# Mutating a minibinder against a DUF6883 domain-containing protein

The target is a DUF6883 domain-containing protein from Hyphomicrobiales, possibly a single domain of it: MHDTPPRQPLGQQSWIGNPQELRIADNKVADYLLNSNHPIGAAKAKFFEGVGHKSEDIESFKETMREHAACNPVASVEKHAFGIKLVVDCFVGMPNGRSYCIRTVWNDHGDGLPPILITAHPIDLA

The starting design is a minibinder of 83 residues: MSEEELKELLKTLKEGEKIAEELGDEEDYEYLMYMIEYVKFYIRPKRNPRYVEEYGVENVRDVELPEGLMLAFVEKLRKRKSQ

Computed backbone of the complex, before any changes:
Amino acid sequence: MHDTPPRQPLGQQSWIGNPQELRIADNKVADYLLNSNHPIGAAKAKFFEGVGHKSEDIESFKETMREHAACNPVASVEKHAFGIKLVVDCFVGMPNGRSYCIRTVWNDHGDGLPPILITAHPIDLA
Amino acid sequence: MSEEELKELLKTLKEGEKIAEELGDEEDYEYLMYMIEYVKFYIRPKRNPRYVEEYGVENVRDVELPEGLMLAFVEKLRKRKSQ
Repeated sequence: MHDTPPRQPLGQQSWIGNPQELRIADNKVADYLLNSNHPIGAAKAKFFEGVGHKSEDIESFKETMREHAACNPVASVEKHAFGIKLVVDCFVGMPNGRSYCIRTVWNDHGDGLPPILITAHPIDLA
Repeated sequence: MSEEELKELLKTLKEGEKIAEELGDEEDYEYLMYMIEYVKFYIRPKRNPRYVEEYGVENVRDVELPEGLMLAFVEKLRKRKSQ
């Protein structure tokens, strides 16, 4: 058993959307997620660097984030004043050849544009 | 910081998140989302030994949590709300 039981709605599945259209700002990656000197995000950056991501290759990091969203269903959805917060957990492959459980957090502003990456970090397996 | 102190910080950041919503300040709201996820990551009661052992990332929590910055950010929002 497992697990979240399968759903059979006639509507949408639990996936975040077309991974190639997901928005990931270059400065979010360069200045925050891969910036080991960032006052708020340094531990996240140290993790991503430790598994093989490099701050000079943000496109590889962005592709990993899109792959994470492509390979995993949405784990939670929360409506807020600026849109819908979409959380995706768990496994994605990393440059060191291993798979890790991470959380990616996205926001869908409801303005017709694809969701945009807010943050990402490792999470513990339960 | 103790686990209790981290939980109080998280509670304060969530208050700030709500204030940013009331003020319509999306940029501050997103920054608080960063802070909240970082504190949640920092609170975790168990580390994954595989990350520490296999990658030489022995000190993911050696970076001191910038509690003062986070609290000051929320206090700025509280002052804006009361104006």

The binder's second helix supplies most of the starting interface. Its early residues meet target H80, F82 and H109, its middle lies against target Y32, I40 and I118, and its far end reaches target P122 and D124. Along the way, binder E37 forms a salt bridge with target K85. The first helix touches target A81, while the third rests against target F47 and Y100.

All structures and binding effects here are computed, and confirming them would take experiments. Each variant is made from the running best, initially the starting design, and compared with it.

## E54->Q

If you make E54->Q in this binder, predicted binding stays put. In helix 3, E54 forms a salt bridge with target R98, whereas the neutral glutamine only grazes target R98 and Y100. The charge pair appears to contribute little, and the mutation is not kept.

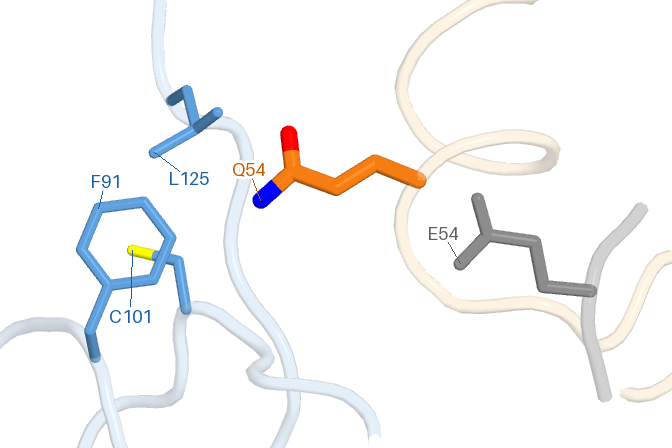
E54->Q with the old binder laid onto the new pose, showing the old side chain in gray, the new one in orange and target F91, C101 and L125 in blue. Only one of the repeated predictions is pictured each time, with dashes for its possible hydrogen bonds; the discussion ignores those that don't recur across predictions.

## M35->I

The likely effect of M35->I is that binding gets neither stronger nor weaker. Both hydrophobic side chains rest against target I40 from helix 2. Nearby, binder Y38 gains a hydrogen bond to the target I40 backbone while binder Y34 loses one to target K28, so small shifts may cancel.

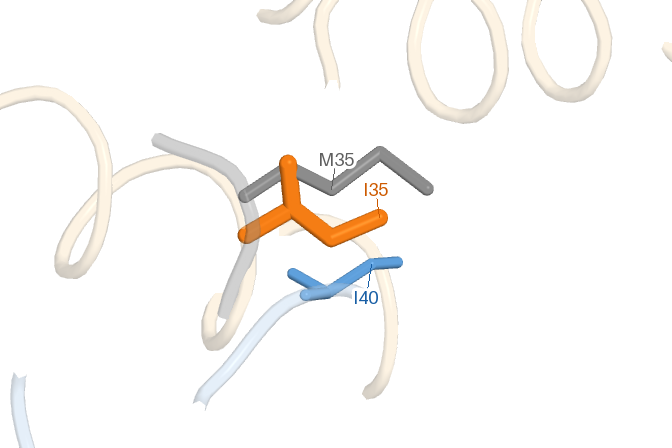
M35->I beside target I40.

## R47->T

With R47->T on the binder, modelled affinity matches the running best. Arginine and threonine both merely brush target D124 from helix 2, which suggests that little direct contact is at stake.

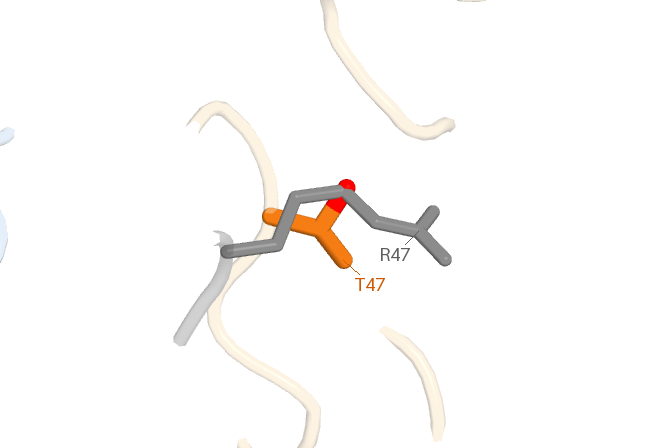
R47->T, with no target residue close enough to draw.

## E21->Q/Y29->M

What E21->Q/Y29->M does to predicted binding is essentially nothing, although the binder adopts a different pose. Before, E21 hydrogen-bonds to the target A81 backbone and Y29 lies against target H80 and F82. Afterward, Q21 hydrogen-bonds to target H38, and M29 meets target Y32, H38 and I40. Similar outcomes can thus hide different interfaces.

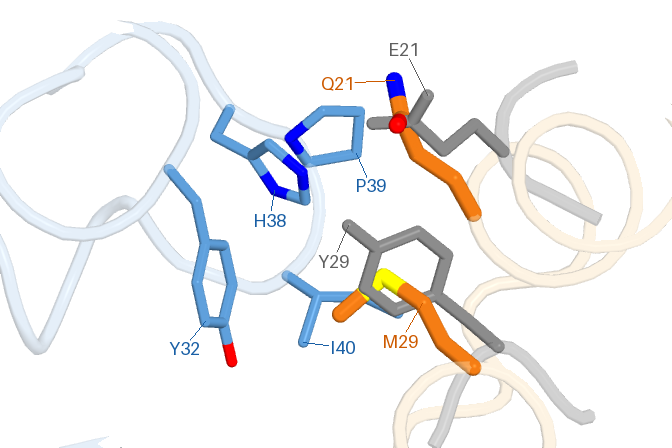
E21->Q/Y29->M near target Y32, H38, P39 and I40, with the old binder laid onto the new pose.

## Y55->K/M70->Y

Incorporating Y55->K/M70->Y is expected to reduce affinity. Y55 in helix 3 originally contacts target V51 and Y100, and M70 in helix 4 contacts target I40. The variant cannot be placed reliably, so its contacts are unknown. Lysine may suit the largely nonpolar patch poorly, but neither mutation is tested alone.

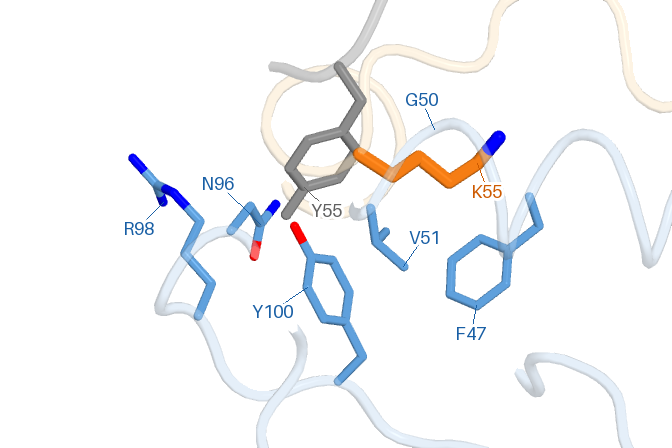
Y55->K near target F47, V51, R98 and Y100, with the variant laid onto the earlier design's pose.

## G24->N/N59->S

Against the running best, G24->N/N59->S is computed to be equivalent. Both positions lie in loops at the edge of the interface. Binder residue 24 skims target F82 either way, and residue 59 gives up only a faint contact with target K46. The starting design remains the running best.

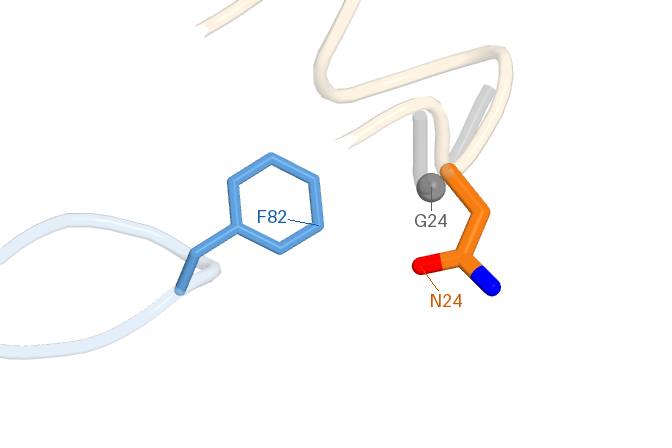
G24->N beside target F82.

## Y34->Q

If you make Y34->Q, predicted binding goes up sharply. In the middle of helix 2, tyrosine hydrogen-bonds to target K28 and lies against target K28, Y32 and I118. Glutamine keeps the contact with target Y32 and hydrogen-bonds to the target I118 backbone, while its own backbone bonds to target K44. Binder E37 also gains a salt bridge with target R103.

A slimmer polar side chain may let the helix settle more snugly while satisfying a target backbone group. This variant becomes the running best.

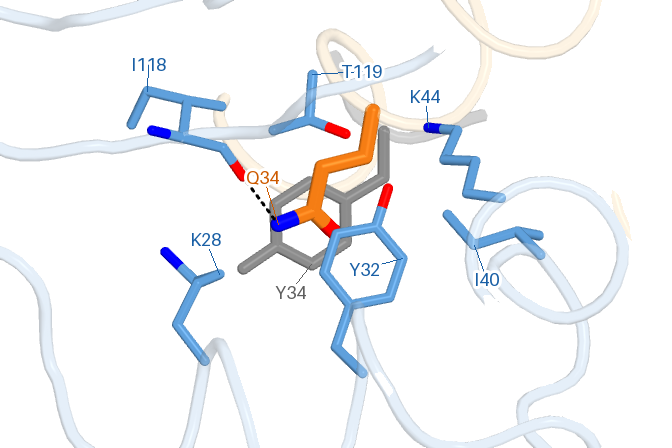
Y34->Q among target K28, Y32, I40, K44, I118 and T119.

## Q34->W/M35->I

The likely effect of Q34->W/M35->I is that binding gets much weaker. Tryptophan touches a broad patch including target Y32, H38, I40 and I118, but loses the hydrogen bonds of Q34, and I35 makes no lasting contact with target I40. Since M35->I alone is neutral in the starting design, the bulky ring is the likelier cause, though it is not tested separately.

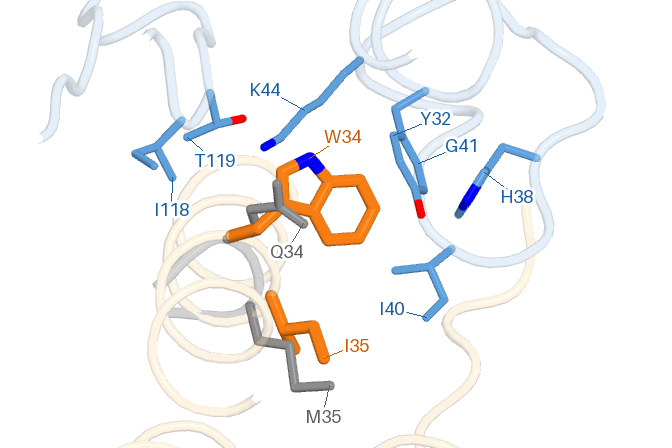
Q34->W/M35->I among target Y32, H38, I40, K44 and I118.

## E26->K

With E26->K on the binder, modelled affinity falls far below the running best. Early in helix 2, glutamate contacts target F82 and hydrogen-bonds to target H109. Lysine touches both but lacks that bond. Binder E30 trades its salt bridge with target K28 for bonds to target N107 and H109, and binder E21 and Q34 lose their bonds to the target backbone. The charge reversal seems to disturb a wider polar network.

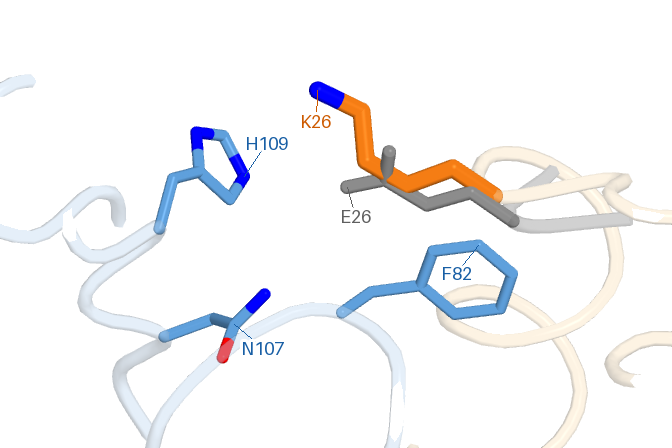
E26->K near target F82, N107 and H109.

## R47->E

What R47->E does to predicted binding is essentially nothing. Arginine only grazes target L125 and A126, and glutamate has no persistent partner, consistent with a peripheral position. The running best still carries only Y34->Q.

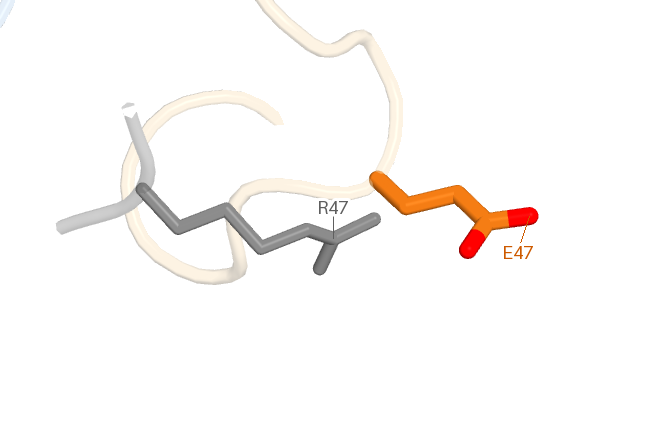
R47->E with the old binder laid onto the new pose and no target residue close enough to draw.

## K40->E/P45->M

Incorporating K40->E/P45->M is expected to boost affinity. In helix 2, K40 holds a positive charge close to target K85 and R103, which are also positive. Glutamate only lightly touches target R103, so relief of repulsion is a more plausible benefit than a new salt bridge. M45 gives up the proline's contact with target D124, while binder Y38 gains a hydrogen bond to the target A43 backbone. The two effects cannot be separated, and both mutations are carried forward.

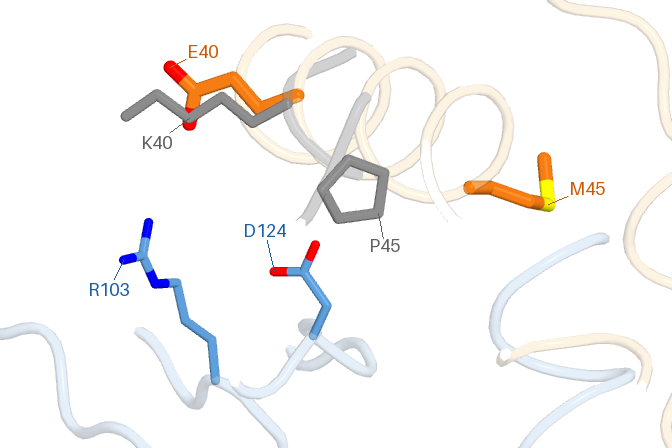
K40->E/P45->M near target R103 and D124.

## Y51->F

Against the running best, Y51->F is computed to be better. In helix 3, tyrosine lies against target P122 and I123 and hydrogen-bonds to their backbone. Phenylalanine loses those bonds but keeps the packing and extends it to target D124, and binder Y42 now meets target A43. The hydroxyl's bonds may not repay the cost of removing it from water. F51 joins the running best.

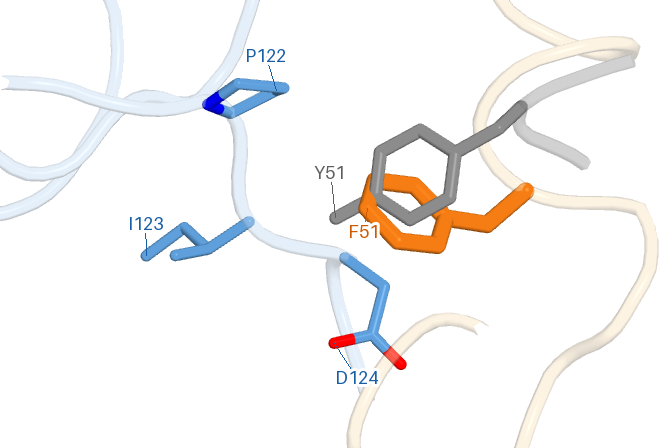
Y51->F beside target P122, I123 and D124.

## D28->S

If you make D28->S, predicted binding holds level. Although this position belongs to helix 2, neither aspartate nor serine engages the target consistently, which probably explains the tolerance.

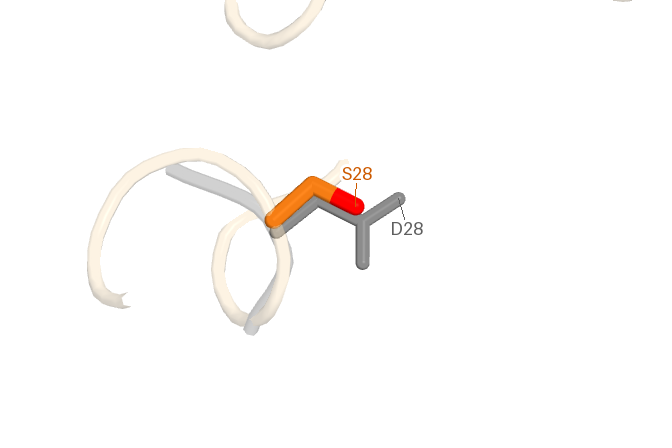
D28->S, with no target residue near enough to show.

## R47->E alongside E40, M45 and F51

The likely effect of R47->E is now that binding gets weaker. Neither side chain holds a target contact, and although binder Y42 loses touch with target A43, the contacts offer no clear explanation. A mutation that is neutral in one design can be costly in another, and R47 stays.

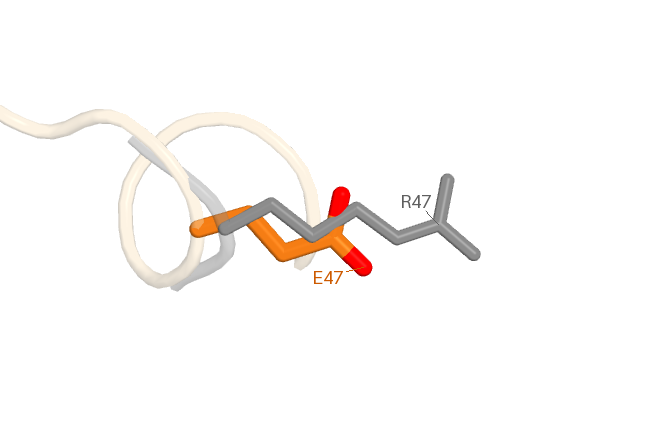
R47->E, with no target residue within drawing range.

## D25->Y

With D25->Y on the binder, modelled affinity matches the running best. From this loop position, tyrosine only skims target F82, as aspartate does. An aromatic ring near another apparently adds little without close packing, and D25 is retained.

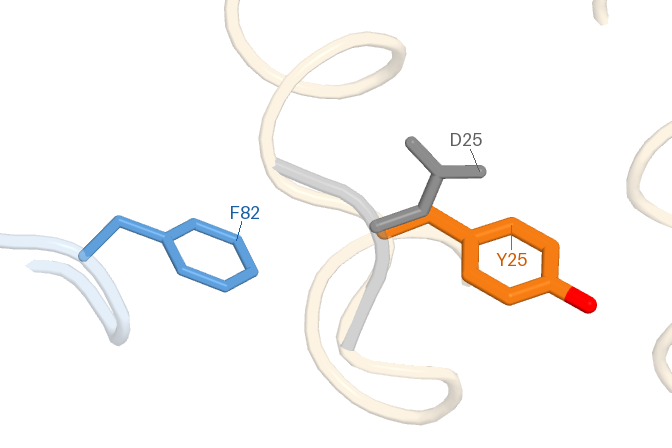
D25->Y beside target F82.

## E26->K/Y38->D

What E26->K/Y38->D does to predicted binding is next to nothing. K26 again lacks the hydrogen bond to target H109. In helix 2, Y38 lies across target I40, G41, A43 and K44, whereas aspartate keeps the I40 contact, hydrogen-bonds to target Y32 and forms a salt bridge with target K44.

These bonds may offset the penalty seen with E26->K alone. However, the running best has changed since that variant, and Y38->D is not tested by itself. Neither mutation is kept.

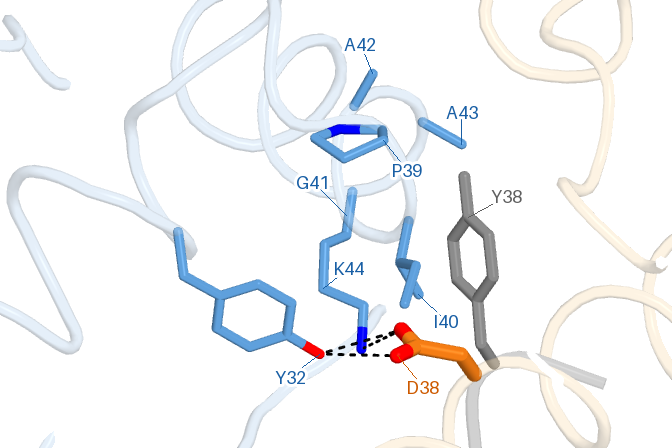
Y38->D among target Y32, I40, G41, A43 and K44.

## E21->K

Incorporating E21->K is expected to reduce affinity greatly. In helix 1, lysine still touches target A81 but loses glutamate's hydrogen bond to its backbone. Binder Y38 also loses its bond to the target A43 backbone. A carboxylate can accept a hydrogen bond from a backbone amide and lysine's side chain cannot, so E21 may help anchor this pose.

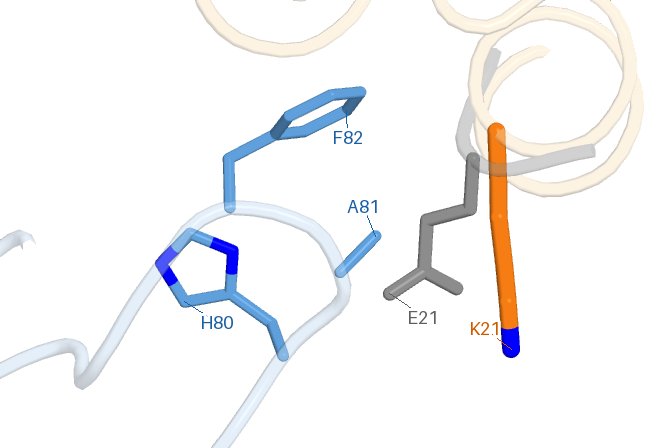
E21->K near target H80, A81 and F82.

## The final design and what the target wants

The best design overall carries Y34->Q/K40->E/P45->M/Y51->F and is predicted to bind far better than the start, with a confidently modelled interface: MSEEELKELLKTLKEGEKIAEELGDEEDYEYLMQMIEYVEFYIRMKRNPRFVEEYGVENVRDVELPEGLMLAFVEKLRKRKSQ

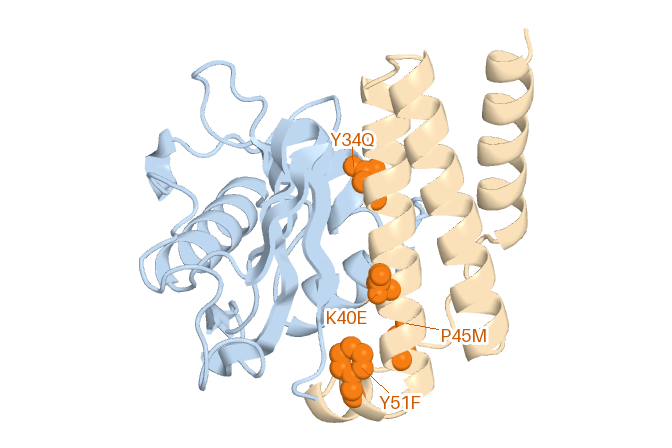
The final complex, with the target pale blue, the binder pale orange and side chains that differ from the start as orange spheres.

The predictions favor an interface carried by binder helix 2. Its clearest preference is at position 34, where glutamine reaches the target I118 backbone and fares much better than tyrosine. Around it, binder Y29, M33, M35, Y38 and F41 supply aromatic and hydrophobic packing, and E37 pairs with target K85 and R103, though most of these positions are not tested individually.

Toward one end of the site, the predictions favor glutamates at binder positions 21 and 26, bonding to target A81 and H109. Toward the other, they favor binder E40 together with M45, and phenylalanine at position 51 against target P122 to D124. They argue against lysine alone at binder position 21 or 26, large rings at 34, glutamate at 47 in the final setting, the Y55->K/M70->Y pair and, probably, positive charge at 40.